A nanobody against a ribonuclease P protein

The nanobody in this study covers a largely helical surface, rich in lysine, arginine and histidine, on the ribonuclease P protein component of a Flavobacteriales bacterium. All structures and binding effects described here are computed predictions, not laboratory measurements.

Target sequence: MSKHTFGKSHRLKSKKQIEWLFVEGNSFIEFPLRVVWLCTEATESSVQIAFSISKKSLPKAVHRNHVKRLLRDSYRRQNQALKSMVHEKGKQLQMMFIFLDKQLWKYHDLDNKISVTLKRLQEEL

Starting nanobody: QVQLQESGGGLVQAGGSLRLSCAVSGITSNLYLTYWYRQAPGKQRELVAIITRGGSADYADSAKGRFTISRDNTKNTVYLQMDNLKPEDTAVYYCNALDVDGDYWGQGTQVTVSS

A model of the two together, with the target as the first chain:
């Protein structure tokens, strides 16, 4: 049973949601990623994510967009187990993945870091 | 206007090879990053390969060891050499260029690998 992403919008978009995430959320580092996340009880389960790369890390917009695209593509391919767990537990999960390094990473290496990060998130839920 | 035109797709038997080309026409600025994506029927579009302006290449796992991305800056063309093709490589292949001024997509070229 392997489909790509199911469901509707998965983007964490609201300024208020993002602010609340940083006030109330939990955080860990799986370099090159800082992960900020908040899991709450919900009537309808959902998983929302945002990706952030600061100008201090990567000054060129092309490079920031490149990294964001790689992270998003990798997350989309690997998120099924996390989404299933959140659904089974009746929860709402909000996350932000923040890229910390000052150099581009190869897709395979970012892909591996996404895998480890998602496994760690499942253990923390 | 910037346009990306893919070519080189077609029908090939398993084990065979194809070379895709992505020709850029129109001028905006330097192309910093170029991608090949593919989309099989009923599946989401997936990344295949990446090349920087300087020629540094990167690959998704499905492409490593079989596909080679390269570029010829004198022709403003990026290539995807696909070797040892398998039926699961059947898809529409899209060229994509990411620049400071825009994100540009080609219309795609069909690759069909028969068993």
């Amino acid at each position: 049973m392997s489909k790509h992403t199911f469901g509707k919008s998965h983007r964490l978009k609201s300024k208020k949601q993002i602010e609340w995430l940083f006030v109330e959320g939990n955080s860990f580092i799986e370099f090159p990623l800082r992960v900020v996340w908040l899991c709450t009880e919900a009537t309808e389960s959902s998983v929302q994510i945002a990706f952030s790369i600061s100008k201090k890390s990567l000054p060129k917009a092309v490079h920031r967009n490149h990294v964001k695209r790689l992270l998003r593509d990798s997350y989309r391919r690997q998120n099924q187990a996390l989404k299933s767990m959140v659904h089974e537990k009746g929860k709402q999960l909000q996350m932000m993945f923040i890229f910390l390094d000052k150099q581009l990473w190869k897709y395979h290496d970012l892909d591996n870091k996404i895998s480890v990060t998602l496994k760690r998130l499942q253990e923390e839920l | 206007q910037v346009q990306l035109q893919e070519s080189g797709g077609g029908l090939v038997q398993a084990g065979g090879s194809l070379r895709l080309s992505c020709a850029v026409s129109g001028i905006t600025s330097n192309l910093y990053l170029t991608y090949w994506y593919r989309q099989a029927p009923g599946k989401q579009r997936e990344l295949v390969a990446i090349i920087t302006r300087g020629g540094s290449a990167d690959y998704a796992d499905s492409a490593k060891g079989r596909f080679t991305i390269s570029r010829d800056n004198t022709k403003n063309t990026v290539y995807l050499q696909m070797d040892n093709l398998k039926p699961e490589d059947t898809a529409v292949y899209y060229c994509n260029a990411l620049d400071v001024d825009g994100d540009y997509w080609g219309q795609g070229t069909q690759v069909t690998v028969s068993s």

Numbering is sequential along each chain and follows no antibody convention. At the start, the binder's L33, Y35, I50 and L98 gather around target H66, while its N96 and D103 engage target R69. CDR2 and the adjoining framework meet target K106 to H108. This design is the current lead until a round improves on it.

Round 1 combines S56->R and Y59->W in CDR2, giving a far poorer predicted binder. S56 hydrogen-bonds to target K106, and Y59 grazes target Y107. Arginine may be repelled by that lysine, but the variant cannot be placed reliably, and either replacement could be responsible.

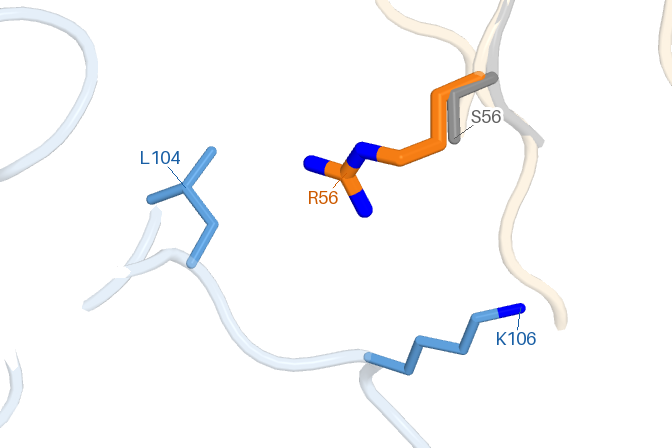
S56->R beside target L104 and K106, with the old side chain gray, the new one orange and target residues blue. Throughout, dashed lines are the polar contacts of just the one model drawn; only those that persist from model to model count as bonds in the text.

Round 2 makes L33->I and Y35->W in CDR1, and predicted binding is much poorer. Both original residues rest against target H66, with Y35 also hydrogen-bonding to it and touching target R69. The new contacts are uncertain, although tryptophan's larger ring and lack of a hydroxyl could disrupt this arrangement.

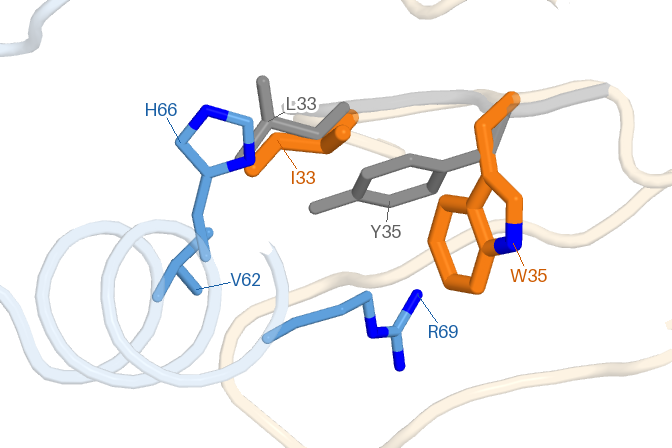
L33->I and Y35->W, overlaid on the earlier pose, with target V62, H66 and R69.

In round 3, T52->E and V100->T yield a better predicted binder, which becomes the current lead. Position 52 in CDR2 has no steady contact before or after. In CDR3, threonine gives up valine's contact with target V62, and elsewhere binder D58 stops packing against target Y107. The contacts do not explain the gain.

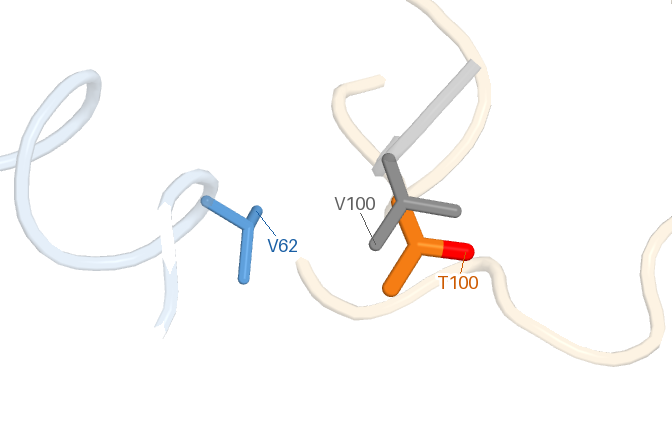
V100->T near target V62.

Y35->E and D99->L, in round 4, make a far poorer predicted binder with no dependable pose. D99 only brushes target V62, so suspicion falls on the loss of Y35, whose broad ring against target H66 and R69 a glutamate could hardly imitate.

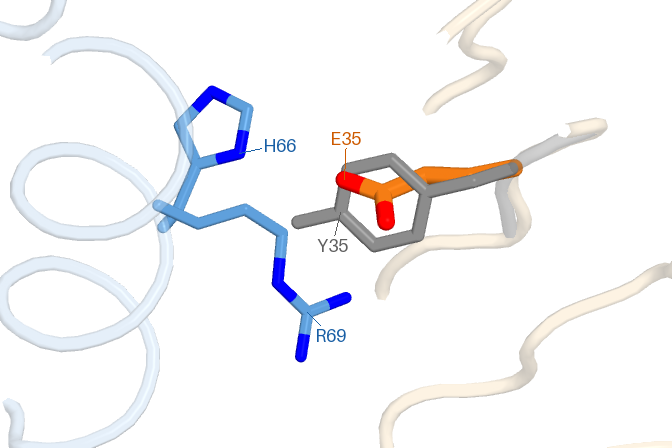
Y35->E, overlaid on the earlier pose, with target H66 and R69.

Round 5 pairs L33->I with G54->N. The result is a better predicted binder, and both replacements are kept. Isoleucine retains target H66 and adds target V62, while binder L31 settles against target K60 and V62. Position 54 in CDR2 makes no lasting contact either way, so closer CDR1 packing is a plausible cause. The acceptance of isoleucine also points to tryptophan as the problem in round 2.

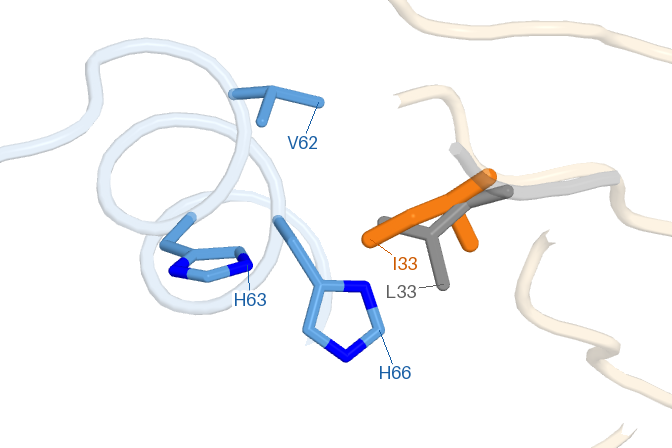
L33->I with target V62, H63 and H66.

With Y32->H and D99->Q, round 6 gives neither a better nor a poorer predicted binder, and the current lead stands. Histidine lies closer against target V62 than tyrosine does, but binder L31 loses target K60 and V62, perhaps an even trade. Position 99 stays peripheral.

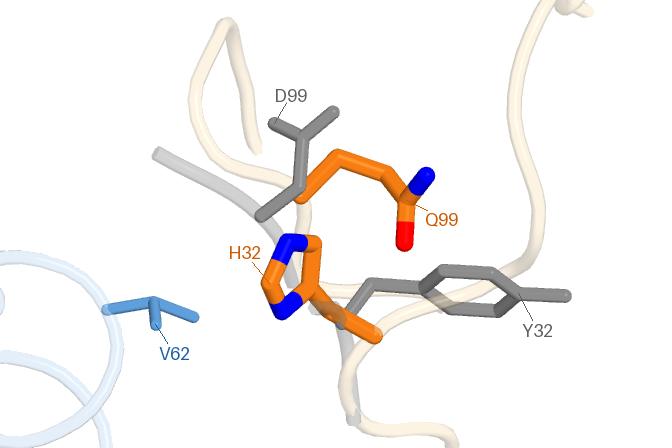
Y32->H and D99->Q around target V62.

Round 7 introduces L31->W and E52->R and produces a much poorer predicted binder. L31 lies against target K60 and V62, whereas E52 only skims target L104. No trustworthy placement emerges for the variant. Extra bulk in CDR1 and positive charge facing a basic surface are both possible causes.

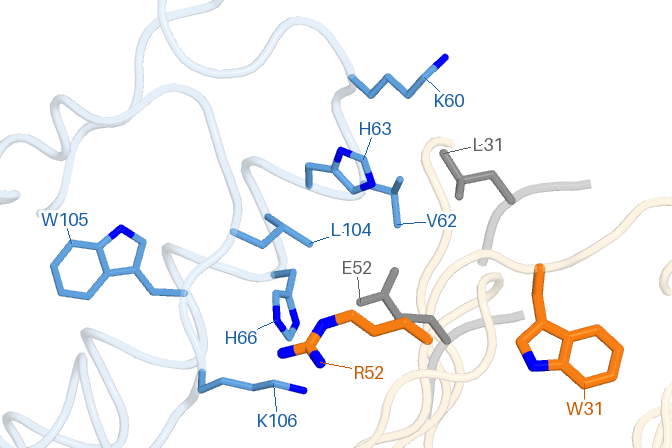
L31->W and E52->R, overlaid on the earlier pose, with target residues including K60, V62 and L104.

In round 8, L31->D alone makes a better predicted binder and is carried forward. Leucine's packing against target K60 and V62 gives way to a salt bridge with K60, suggesting that this spot rewards complementary charge over hydrophobic contact. Elsewhere, binder T100 reaches target A61, and binder D61 is no longer close to the like-charged target D111.

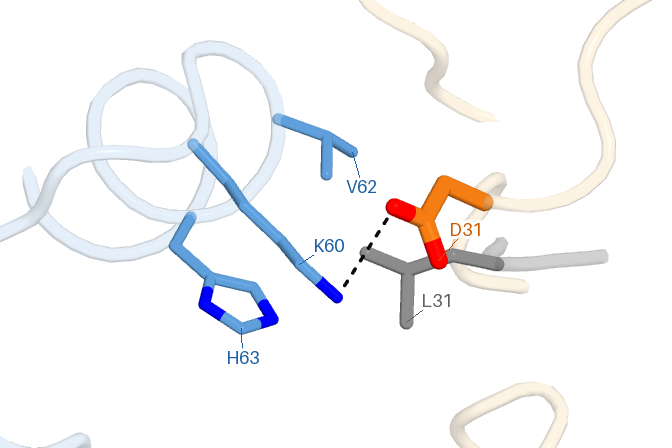
L31->D with target K60, V62 and H63.

Round 9 tries D58->V with D103->E, and the variant is a far poorer predicted binder, without a reliable pose. D58 rests on target K106 and hydrogen-bonds to the backbone of target Y107, while D103 forms a salt bridge with target R69. Valine's side chain cannot hydrogen-bond and glutamate holds its charge farther out, so either may contribute.

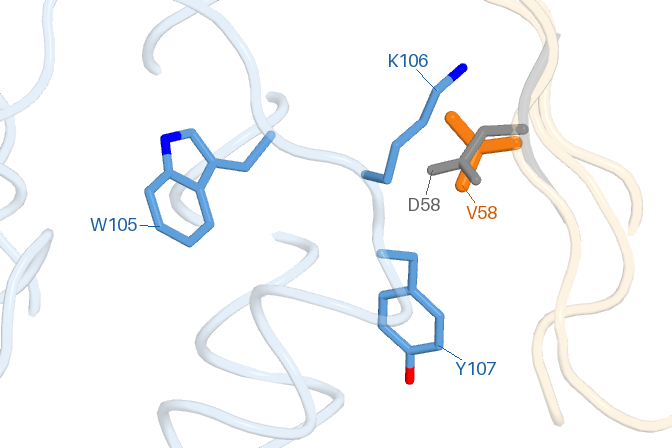
D58->V, overlaid on the earlier pose, with target W105, K106 and Y107.

The single replacement L98->K in round 10 leaves a much poorer predicted binder. This CDR3 leucine nestles against target N65 and R69. Lysine would probably put one positive charge beside another, though its contacts cannot be assigned.

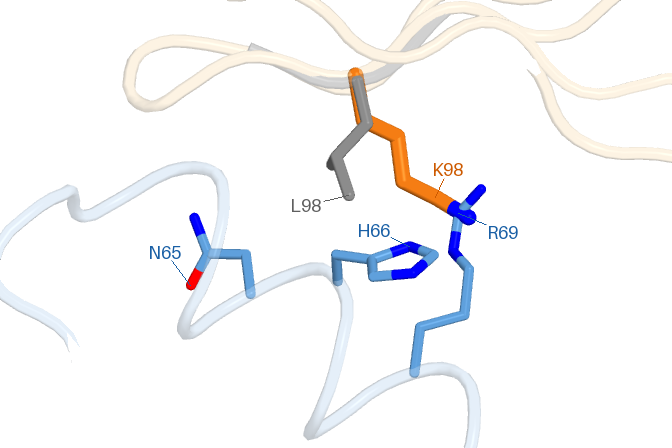
L98->K, overlaid on the earlier pose, with target N65, H66 and R69.

Round 11 makes D31->W, for a far poorer predicted binder. Tryptophan touches target V62 and H63 and hydrogen-bonds to the latter. However, the salt bridge to target K60 disappears, and binder D61 again approaches target D111. The added contacts apparently cannot offset the less favorable charge pairing.

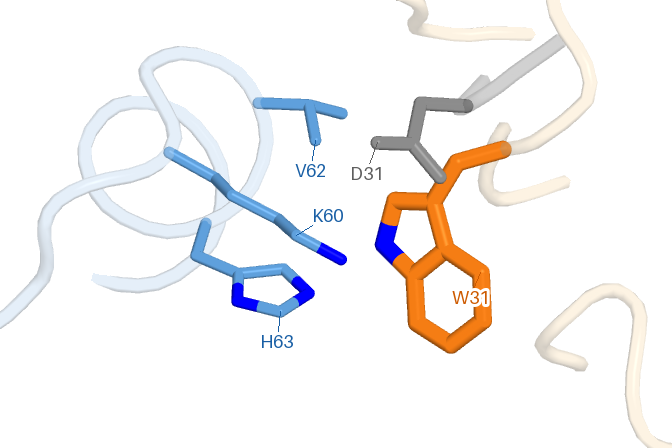
D31->W with target K60, V62 and H63.

D31->A and D103->E follow in round 12, and predicted binding is again much poorer. E103 preserves the salt bridge to target R69, whereas alanine loses the one to target K60 and finds no substitute. That implicates position 31 without clearing the longer acid at 103.

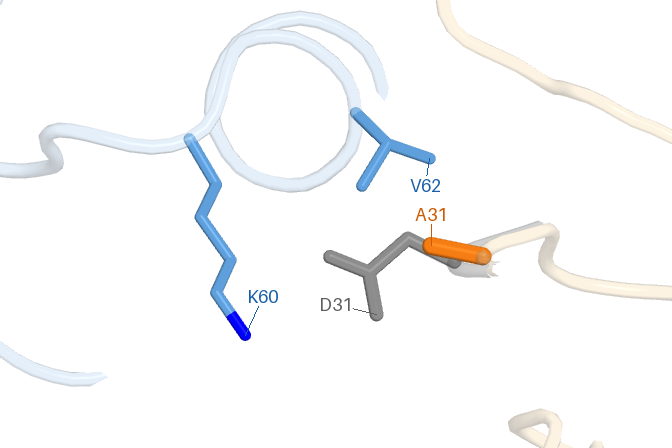
D31->A near target K60 and V62.

Round 13 brings I33->Y and T100->A, and this better predicted binder becomes the current lead. The tyrosine ring spans target V62, H63 and H66, adding H63 to isoleucine's partners. Position 100 exchanges contact with target A61 for a backbone hydrogen bond to target N65, and the binder's framework Y37 gains hydrogen bonds to target R69 and D73. Either replacement, or both, may supply the benefit.

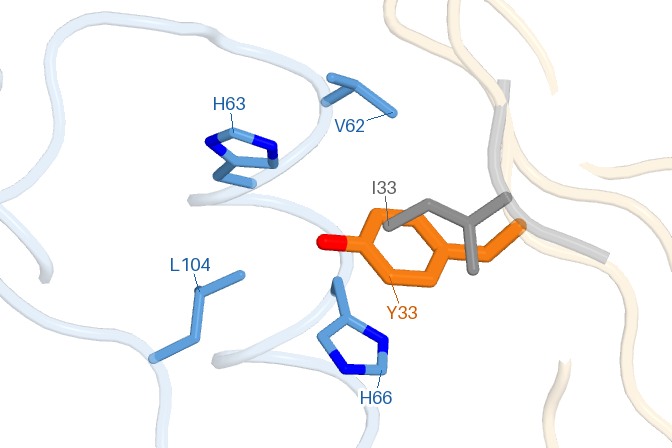
I33->Y with target V62, H63, H66 and L104.

In round 14, L98->R and A100->N give a poorer predicted binder. Arginine still touches target N65 but brings its charge near target R69, echoing the repulsion suspected for lysine. N100 hydrogen-bonds to the backbone of target V62, while the backbone bonds from binder positions 99 and 100 to target N65 are lost.

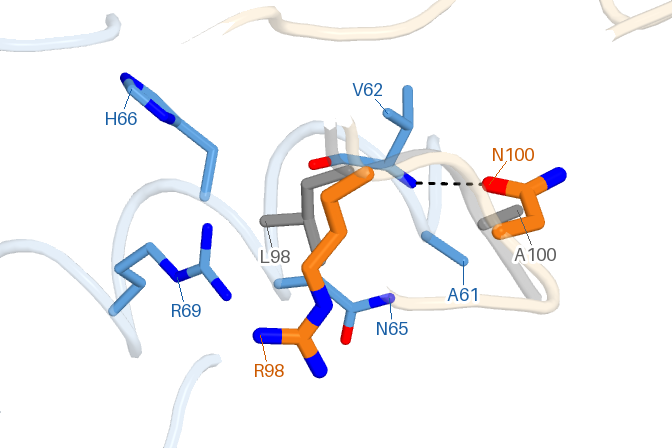
L98->R and A100->N with target A61, V62, N65, H66 and R69.

Round 15 tests Y35->N by itself, and the design is a far poorer predicted binder with no clear placement. Asparagine can hydrogen-bond but probably lacks the reach and flat surface to cover target H66 and R69. This isolates the importance of Y35 suggested by rounds 2 and 4.

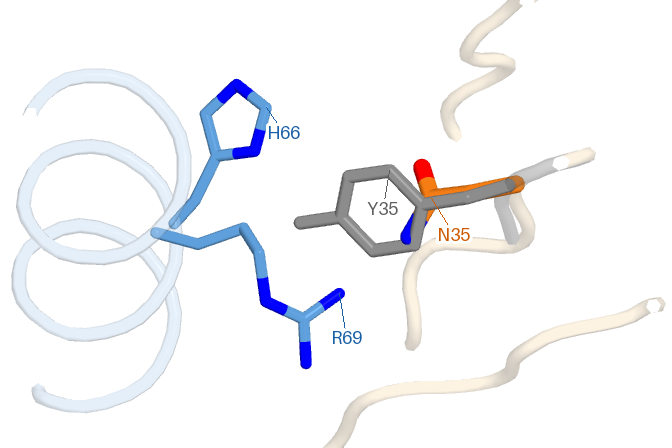
Y35->N, overlaid on the earlier pose, with target H66 and R69.

From D58->F and D99->E, round 16 obtains a much poorer predicted binder. E99 keeps the backbone bond to target N65. Phenylalanine lies against target Y107 but forfeits aspartate's hydrogen bond there, and binder A57 loses its backbone bond to target K106. These polar links seem to matter more than aromatic contact.

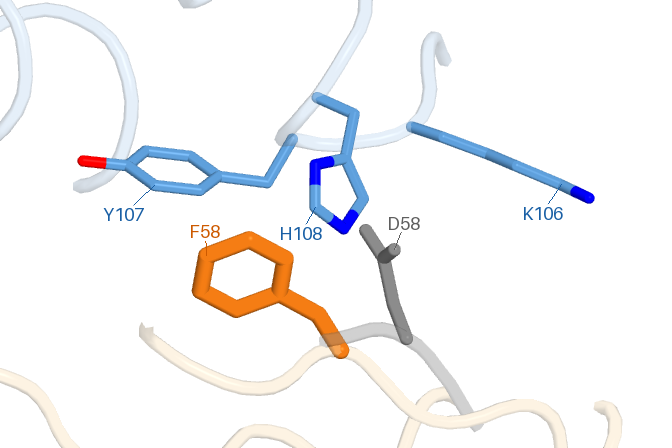
D58->F with target K106, Y107 and H108.

Round 17 combines A57->E and L98->S in a comparable predicted binder, so the current lead remains. Position 57 bonds to target K106 through its backbone, which glutamate preserves. Serine makes only glancing contacts, and binder D31 loses its salt bridge to target K60. New contacts from binder E52 to target H63 and from binder D58 to target Y107 may compensate.

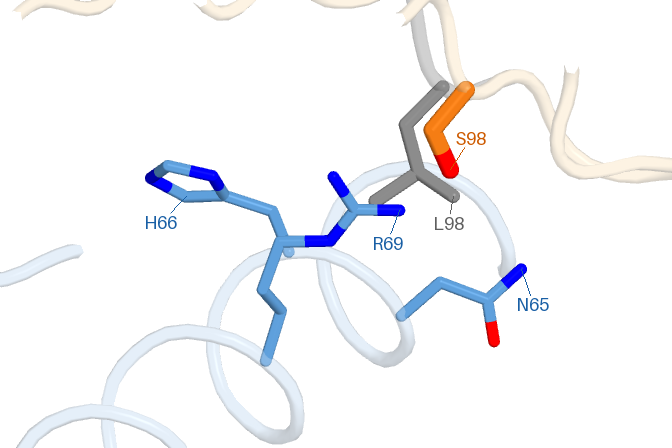
L98->S with target N65, H66 and R69.

D31->S and Y33->S make the round 18 design a far poorer predicted binder. The serines scarcely reach target V62 and H66. Losing both the salt bridge to target K60 and the ring's broad coverage likely leaves this end of CDR1 with little hold.

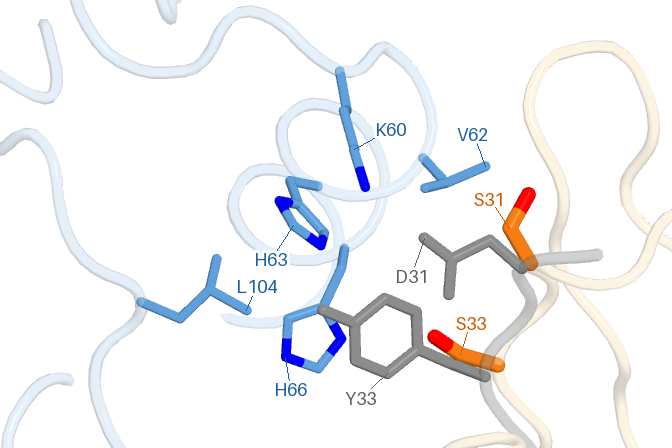
D31->S and Y33->S with target K60, V62, H63, H66 and L104.

Round 19 pairs Y33->L with D103->E and gives a poorer predicted binder. Leucine keeps target H66 but misses V62 and H63. E103 still pairs with target R69, although binder L98 loses contact with that arginine. Reduced coverage at 33 is a likely cause, and the milder decline suggests that D103->E does not account for all of the loss in round 12.

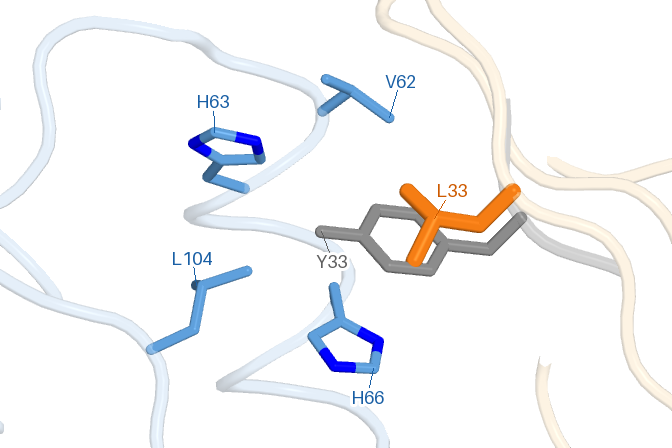
Y33->L with target V62, H63, H66 and L104.

The best design is that of round 13, a far better predicted binder than the start, with a confidently modelled interface. Its net replacements are L31->D, L33->Y, T52->E, G54->N and V100->A.

Final nanobody: QVQLQESGGGLVQAGGSLRLSCAVSGITSNDYYTYWYRQAPGKQRELVAIIERNGSADYADSAKGRFTISRDNTKNTVYLQMDNLKPEDTAVYYCNALDADGDYWGQGTQVTVSS

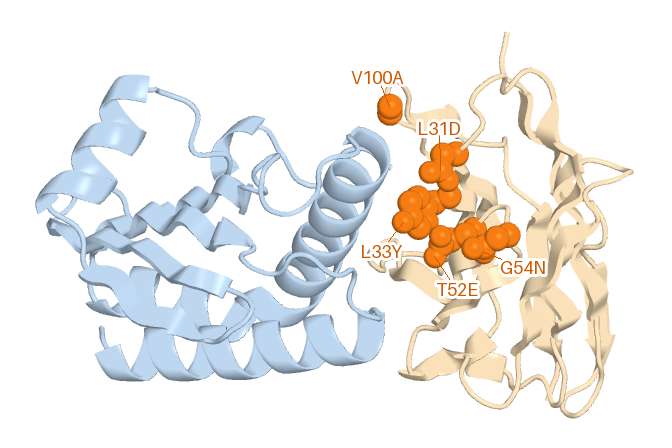
The final complex, with the target pale blue, the binder pale orange and side chains that differ from the start as orange spheres.

Against this target, the predictions favor an aromatic center flanked by acids. The binder's tyrosines at 33 and 35 together cover target V62, H63, H66 and R69. Its aspartates at 31 and 103 pair with target K60 and R69, and another at 58 bonds to the backbone of target Y107. Support comes from binder Y37 against target R69 and D73, and from backbone bonds joining binder 57 to target K106 and binder 99 and 100 to target N65. Position 98 appears to suit an uncharged residue such as leucine. The predictions disfavor positive charge at 98, tryptophan at 31 and every tested replacement of Y35. On the weaker evidence of paired replacements, they also discourage hydrophobic residues at 58, smaller side chains at 33 and a longer acid at 103.